Client: The target is a DUF6508 domain-containing protein from Nitriliruptor: MSETIAGNTGYLGYTGGWAPVCALIEPLERDEPDAIQRLLREAHRSGLVTSFDWPTWMTGRGRELSGHPEQIAGATLEECRRLLVAHVRRDRFVTGHLRAMIDGGEVPTILRRAAELTGNA

The starting antibody Fv is: VH: EVQLVESGGGLVQPGGSLRLSCAASGFDIEFRSVHWVRQAPGQGLEWVAYIYGLDGDTSYADSVKGRFTISADTSKNTAYLQMNSLRAEDTAVYYCARVNSRAPSWDSTISFAYWGQGTLVTVSS VL: DIQMTQSPSSLSASVGDRVTITCRASQSISNDLAWYQQKPGKAPKLLIYSTSSLESGVPSRFSGSRSGTDFTLTISSLQPEDFATYYCQQDYGPKIRFTFGQGTKVEIK

Computed backbone of the complex, before any changes:
Amino acid sequence: MSETIAGNTGYLGYTGGWAPVCALIEPLERDEPDAIQRLLREAHRSGLVTSFDWPTWMTGRGRELSGHPEQIAGATLEECRRLLVAHVRRDRFVTGHLRAMIDGGEVPTILRRAAELTGNA
Amino acid sequence: EVQLVESGGGLVQPGGSLRLSCAASGFDIEFRSVHWVRQAPGQGLEWVAYIYGLDGDTSYADSVKGRFTISADTSKNTAYLQMNSLRAEDTAVYYCARVNSRAPSWDSTISFAYWGQGTLVTVSS
Amino acid sequence: DIQMTQSPSSLSASVGDRVTITCRASQSISNDLAWYQQKPGKAPKLLIYSTSSLESGVPSRFSGSRSGTDFTLTISSLQPEDFATYYCQQDYGPKIRFTFGQGTKVEIK
Repeated sequence: MSETIAGNTGYLGYTGGWAPVCALIEPLERDEPDAIQRLLREAHRSGLVTSFDWPTWMTGRGRELSGHPEQIAGATLEECRRLLVAHVRRDRFVTGHLRAMIDGGEVPTILRRAAELTGNA
Repeated sequence: EVQLVESGGGLVQPGGSLRLSCAASGFDIEFRSVHWVRQAPGQGLEWVAYIYGLDGDTSYADSVKGRFTISADTSKNTAYLQMNSLRAEDTAVYYCARVNSRAPSWDSTISFAYWGQGTLVTVSS
Repeated sequence: DIQMTQSPSSLSASVGDRVTITCRASQSISNDLAWYQQKPGKAPKLLIYSTSSLESGVPSRFSGSRSGTDFTLTISSLQPEDFATYYCQQDYGPKIRFTFGQGTKVEIK
């Protein structure tokens, strides 16, 4: 495993990392210049982007969430993190993936749920 | 327009080293993965390695692990393949490639839509 | 590791023939398979992704299908520009890894 020993168990506790990412909801929805690049940079800086078996996770629990805003509305913070990271990692290999997930509302839905759970709403 | 231009190929003796370059244009390698794929003379294609420029994430084929290192200089929009301890079986045309983006679903194959012209590496005494 | 076995290694055909090339995966890979065409001295060209989706600009005489772990590329009516080598490629699994079949050379009869 190339991740830290703690993995990301402390990402809420040592970076406060959701606040800068959740602040990007409106810039992303307005398609502001560089908003996606800012999302990528902030998610990495915040320690949210970690290695895990995201392709397999997206065939199971991730599939139940992706495309289902009502399911995302009940997701845990870790589920929001994993779903966001799956989209971030997919975008490395599929140009336009994040733009599509923002335009379809999925990324904003994830971020709004995370904002509720972390008191950043 | 997406372009990938490989350079740095040449003749080298077994045990030697060589560094290949892949100069990218039309996209930012900081935010996209770049791959190396090689083809030995008269043989098929073999994926070698990738790098993602933002966080330096990499993966290598087993045939090159420990001998090859992929890196990126995002300020030059260029990826590199450092090849050490070269062997005769490393003789190949080395292509730089980028994955496609036209299928927005999770089930879409990650596949290589953009390729450079290739650079020949010959490992011979 | 997932092995991709292509068959045949080569075939001879005439313009107008229906050509079928098969790629077998050593385990289930869902629809995560692409097909490439390569002409001598040129880089590979992506033809088909996700088993059956044609890349932009690829003629409709090319099609892809799947039965279990067997994937098929079909050229319905071979044209002079279709004489080339064809490769399959998979990208399945938790780590980013890519495996190509060994290739099928399509030659003029």

Consultant: All structures and binding effects here are computed predictions, with no experimental measurement behind them.

Client: Numbering each chain sequentially, what does VH S33N+N100D do?

Consultant: It is predicted to improve binding and becomes the incumbent. VH Asn100 only grazes target Phe93 and Thr95, whereas aspartate hydrogen-bonds to the backbone and side chain of Thr95. VH Asn33 stays against Phe93 but loses serine's hydrogen bonds to target Arg92. The carboxylate, a good acceptor, may outweigh that loss, though neither change is isolated.

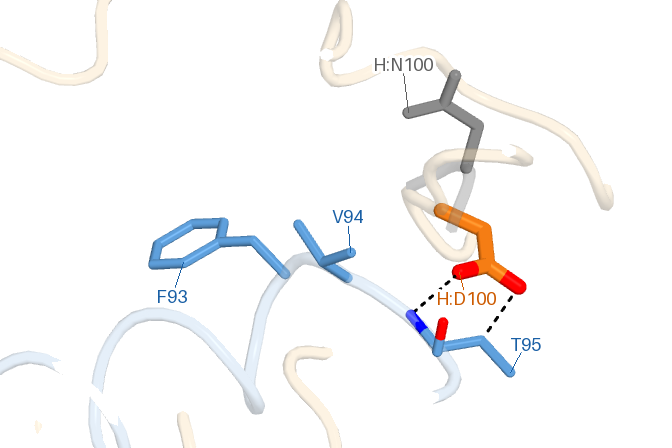
VH N100D, with the old side chain gray, the new one orange, and target Phe93, Val94 and Thr95 blue. Dashes in these pictures mark polar contacts in a single prediction; the discussion ignores those that don't recur across predictions.

Client: What about VH Y52N+D55E?

Consultant: Predicted affinity decreases sharply. In the incumbent, VH Tyr52 lies against target Arg92, while VH Asp55 forms a salt bridge with that arginine and touches target His44. The mutant has no reliable placement. Since glutamate keeps the charge, I suspect the missing ring.

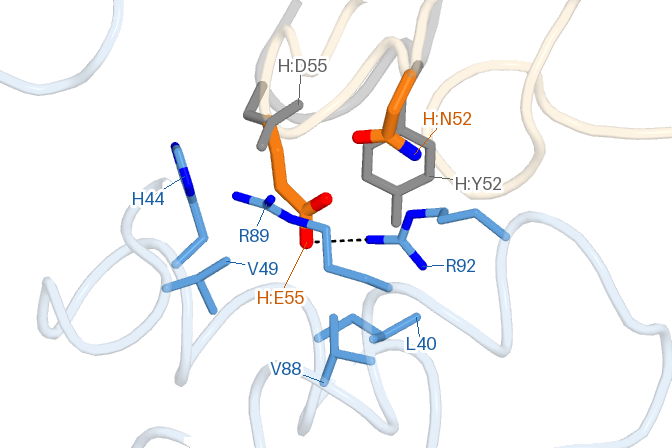
VH Y52N+D55E near target His44, Arg89 and Arg92.

Client: And VH R32Q+D55S with VL G93M?

Consultant: This mutant is superior by the score and is carried forward. The VH changes give up salt bridges to target Asp91 and Arg92, leaving only glancing contact. VL Met93 reaches target Trp54 and Phe93, where glycine had no stable partner, and VH Leu54 gains target Arg41. Added nonpolar packing may repay the lost charge pairs.

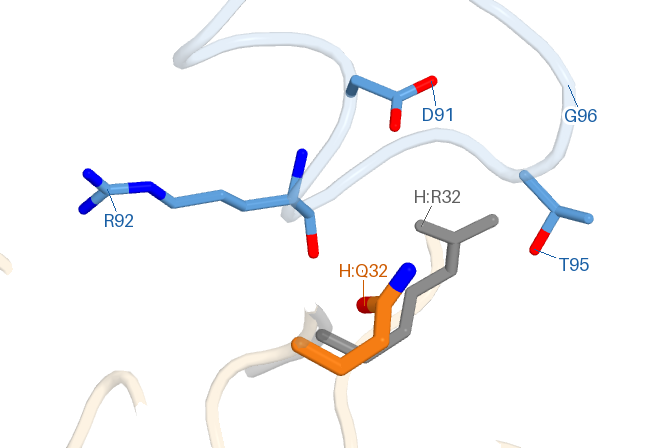
VH R32Q beside target Asp91, Arg92 and Thr95.

Client: How does VH I110L with VL P94S fare?

Consultant: Predicted affinity is essentially unchanged, so the incumbent stays. VH Leu110 covers target Phe93 as isoleucine does. VL Ser94 replaces proline's packing against target Asp53 with a hydrogen bond and touches target Pro55, but VL Met93 loses Phe93. These shifts may cancel.

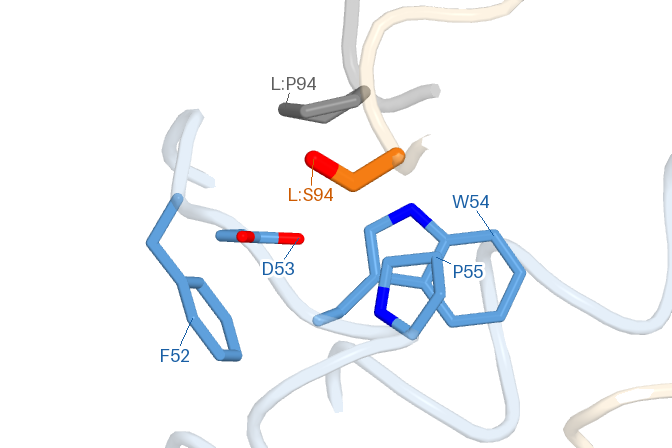
VL P94S with target Asp53, Trp54 and Pro55.

Client: What happens with VH R98W+V99Q+W106H?

Consultant: It is predicted to destabilize the complex severely, and no dependable structure emerges. In the incumbent, VH Arg98 hydrogen-bonds to target Thr95, VH Val99 touches target Phe93, and VH Trp106 nestles among target Trp54, Met58, Ala86, His87, Arg90 and His97. Histidine probably underfills that pocket, though any of these CDR-H3 changes could be responsible.

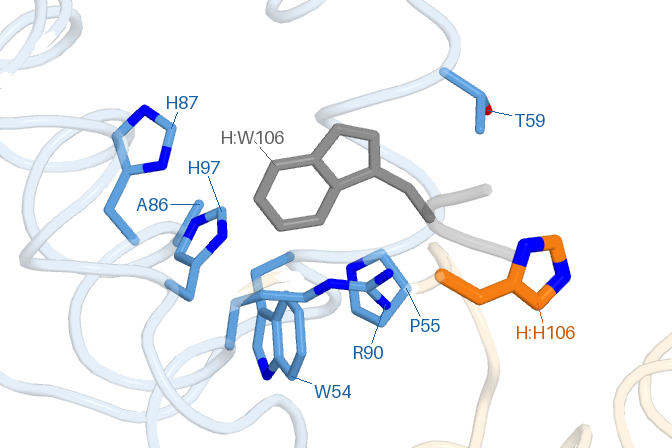
VH W106H, overlaid on the earlier pose, among target Trp54, His87, Arg90 and His97.

Client: And VH V99T with VL P94K?

Consultant: Predicted affinity increases greatly, making this the incumbent. Threonine is shaped like valine, but its hydroxyl lets VH Thr99 hydrogen-bond to the backbone of target Phe93. Backbone bonds also form from VH Asn33 to target Arg92 and from VH Asp100 to Phe93, while VH Ser101 loses its own, and VH Tyr50 meets Phe93. VL Lys94 leaves target Asp53 without finding a lasting partner, so threonine seems the likelier contributor.

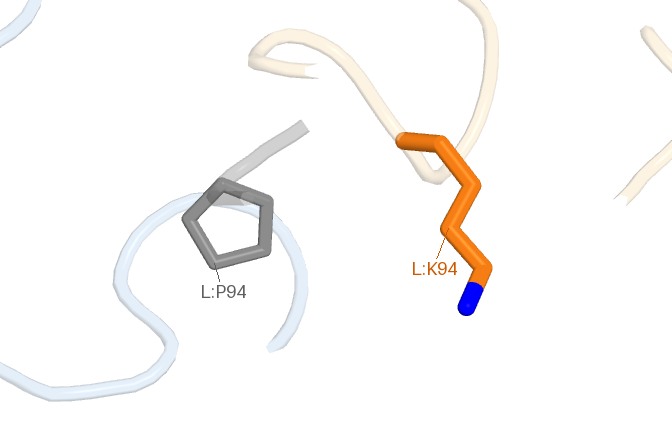
VL P94K, with the old binder overlaid on the new pose and no target residue near enough to draw.

Client: What of VH S55P with VL F98H?

Consultant: It is far inferior by the score, with no trustworthy pose. VH Ser55 hardly contacts the target, but proline could distort CDR-H2. VL Phe98 rests against target Phe93, an aromatic contact that the more polar histidine may weaken.

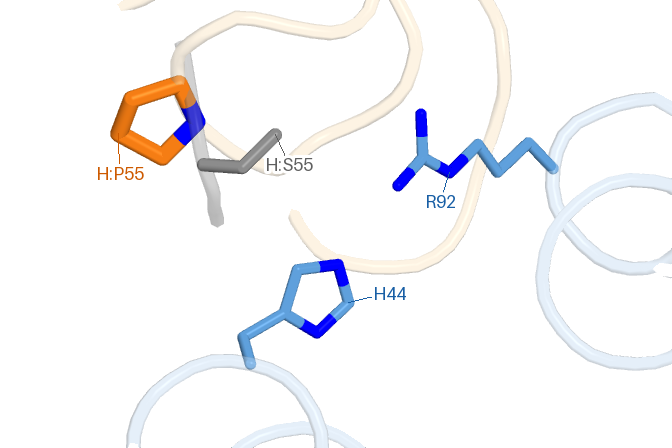
VH S55P, overlaid on the earlier pose, near target His44 and Arg92.

Client: How about VH Q32R+A103G?

Consultant: The pair is predicted to impair binding. VH Gln32 hydrogen-bonds to the backbone of target Asp91, whereas arginine engages target Arg92, Phe93 and Thr95. VH Gly103 adds a backbone bond to target Arg90, which alanine only brushes. However, VH Asn33 loses Arg92 and VH Tyr50 loses Phe93, and those contacts may be worth more.

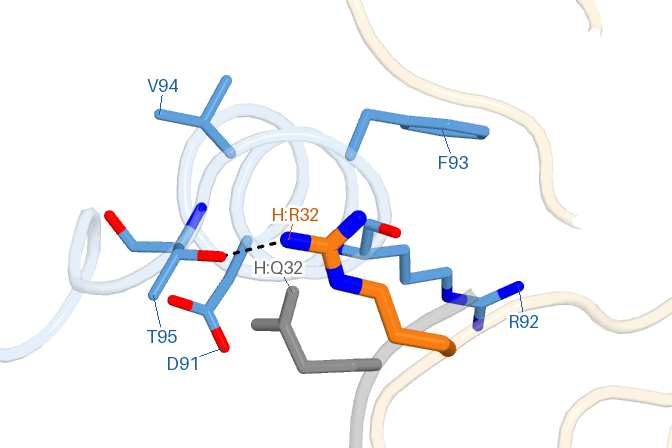
VH Q32R along target Asp91 to Thr95.

Client: And VH Y52Q+D57I?

Consultant: Predicted affinity decreases steeply, and the binding geometry is uncertain. VH Asp57 normally forms salt bridges with target Arg89 and Arg92, which isoleucine cannot do. The VH Tyr52 ring against Arg92 goes too.

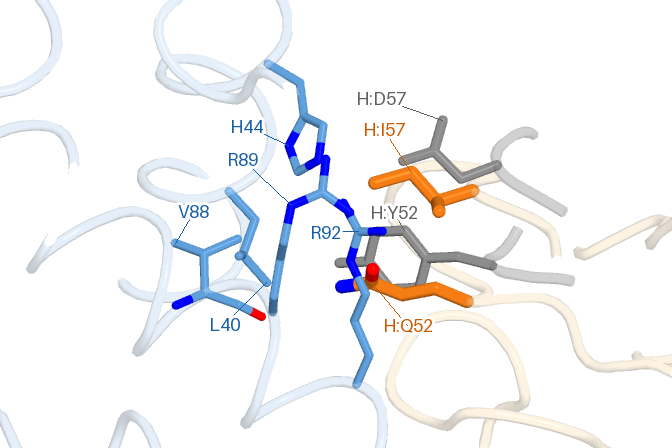
VH Y52Q+D57I, overlaid on the earlier pose, by target Arg89 and Arg92.

Client: What does VH Y52A+T99I give?

Consultant: A large predicted destabilization of the complex, with no settled pose. Alanine removes the ring beside target Arg92, and isoleucine lacks a hydroxyl for the backbone of target Phe93. Either could explain it.

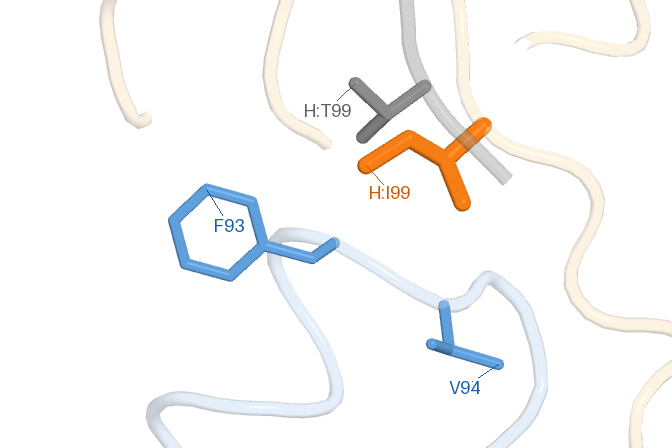
VH T99I beside target Phe93 and Val94.

Client: Consider VH Y52F+D57F with VL K95R.

Consultant: It is predicted to impair binding severely, and its contacts cannot be assigned. VL Lys95 has no persistent contact to lose, and VH Phe52 keeps a ring. That points toward the lost VH Asp57 charge, although the tyrosine hydroxyl may also matter.

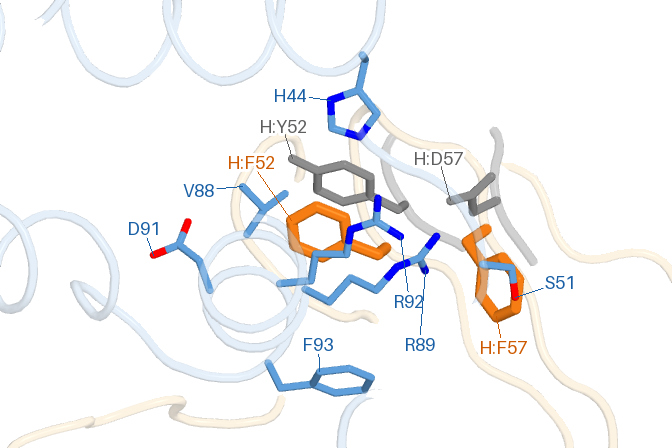
VH Y52F+D57F, overlaid on the earlier pose, near target His44, Arg89 and Arg92.

Client: And VH Q32R+T99V?

Consultant: By the score, it is far inferior. VH Arg32 keeps the bond to the target Asp91 backbone, but VH Val99 merely packs against target Phe93, without a hydrogen bond. Again VH Asn33 loses target Arg92 and VH Tyr50 loses Phe93. The drop exceeds that of VH Q32R+A103G, which supports a role for the threonine hydroxyl without isolating it.

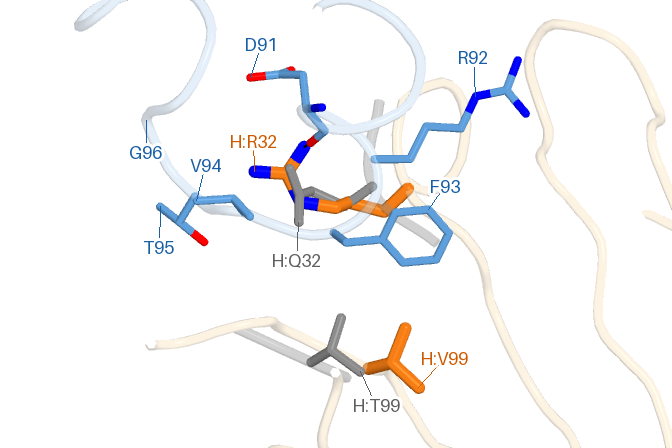
VH Q32R+T99V along target Asp91 to Gly96.

Client: What about VH N33L+Y52R+D57N?

Consultant: Predicted affinity decreases greatly, leaving no credible arrangement. All three original residues contact target Arg92. Removing a negative charge and adding a positive one beside that arginine plausibly turns attraction into repulsion.

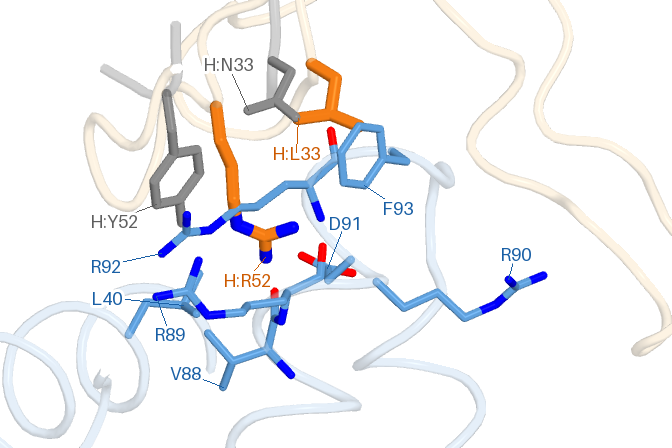
VH N33L+Y52R, overlaid on the earlier pose, around target Arg89, Arg92 and Phe93.

Client: How does VH Y52L with VL F98L do?

Consultant: It is predicted to destabilize the complex strongly, and the antibody cannot be placed with confidence. Leucine is hydrophobic, but probably cannot replace the flat rings lying against target Arg92 and Phe93.

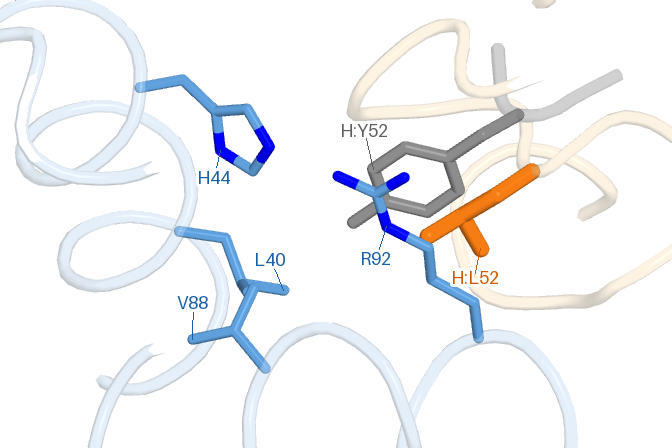
VH Y52L, overlaid on the earlier pose, near target Leu40, His44 and Arg92.

Client: And VH D57I+S108Y with VL I96F?

Consultant: This mutant is much inferior by the score. VH Ile57 loses the salt bridges to target Arg89 and Arg92. VH Tyr108 reaches target Trp54, where serine only grazed target Arg90, while VL Phe96 keeps target Phe93 but drops Trp54. VH Asp100 also loses its backbone bond to Phe93, and VL Phe98 its packing there. The added rings apparently do not compensate, even with VH Tyr52 intact.

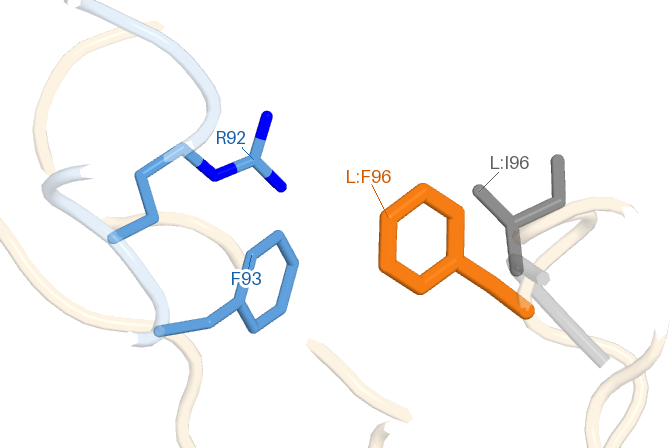
VL I96F by target Arg92 and Phe93, with the old binder overlaid on the new pose.

Client: What follows from VH Y52M+S105Q with VL K95I?

Consultant: A large decrease in predicted affinity, with no reliable structure. VH Ser105 bonds to target Arg90 through its backbone, which glutamine could in principle preserve, and VL Lys95 has no regular partner. Replacing the ring against target Arg92 with flexible methionine is my main suspect.

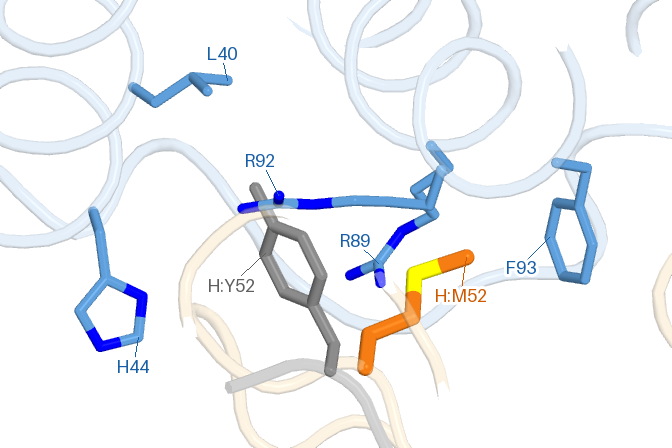
VH Y52M near target His44, Arg89 and Arg92.

Client: And VH F31Y+D57Y?

Consultant: It is predicted to impair binding greatly, and the pose is unresolved. VH Phe31 lies against target Gln37 and Leu40, where an added hydroxyl may fit poorly. VH Tyr57 cannot supply aspartate's charge to target Arg89 and Arg92.

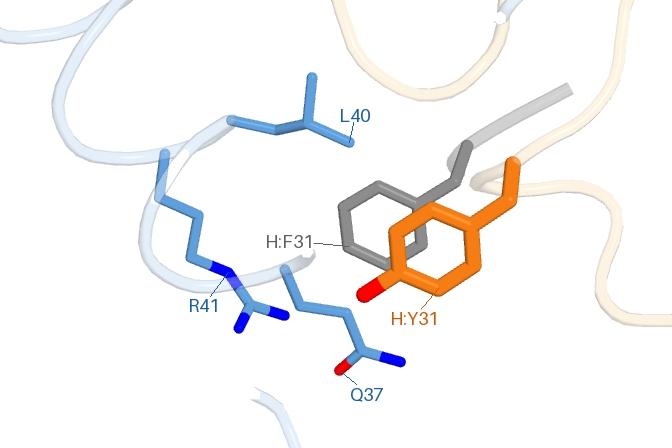
VH F31Y, overlaid on the earlier pose, beside target Gln37, Leu40 and Arg41.

Client: Which design is best overall?

Consultant: The incumbent carrying VH R32Q+S33N+D55S+V99T+N100D and VL G93M+P94K. It is far superior to the start by the score, and its interface is confidently predicted: VH: EVQLVESGGGLVQPGGSLRLSCAASGFDIEFQNVHWVRQAPGQGLEWVAYIYGLSGDTSYADSVKGRFTISADTSKNTAYLQMNSLRAEDTAVYYCARTDSRAPSWDSTISFAYWGQGTLVTVSS VL: DIQMTQSPSSLSASVGDRVTITCRASQSISNDLAWYQQKPGKAPKLLIYSTSSLESGVPSRFSGSRSGTDFTLTISSLQPEDFATYYCQQDYMKKIRFTFGQGTKVEIK

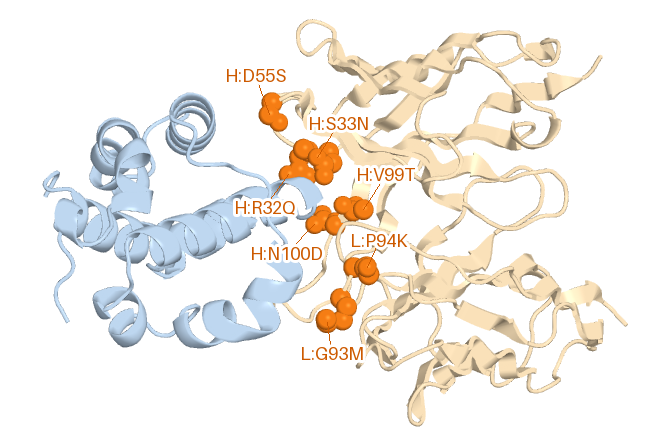
The final complex, with the target pale blue, the binder pale orange and side chains that differ from the start as orange spheres.

Client: What does this target want from a binder?

Consultant: The predictions favor a close fit around target Arg92 to Thr95. Compact polar residues, VH Asn33, Thr99 and Asp100, hydrogen-bond to that stretch's backbone, and VH Arg98 bonds to Thr95. Rings and nonpolar side chains surround target Phe93: VH His35, Tyr50 and Ile110, with VL Ile96 and Phe98. Target Arg92 is best served by the VH Tyr52 ring and the VH Asp57 carboxylate, which also pairs with target Arg89. Bulky VH Trp106 fills the pocket by target Trp54, while VH Phe31 and Leu54 cover target Leu40.

They disfavor replacing VH Tyr52 or Asp57, as every such mutant falls far behind, although each carries other changes too. With the same caveat, they argue against restoring VH Arg32, removing the VH Thr99 hydroxyl, or shrinking VH Trp106 or VL Phe98. The starting salt bridges at VH positions 32 and 55 appear dispensable, so the charge to preserve in CDR-H2 is that of VH Asp57.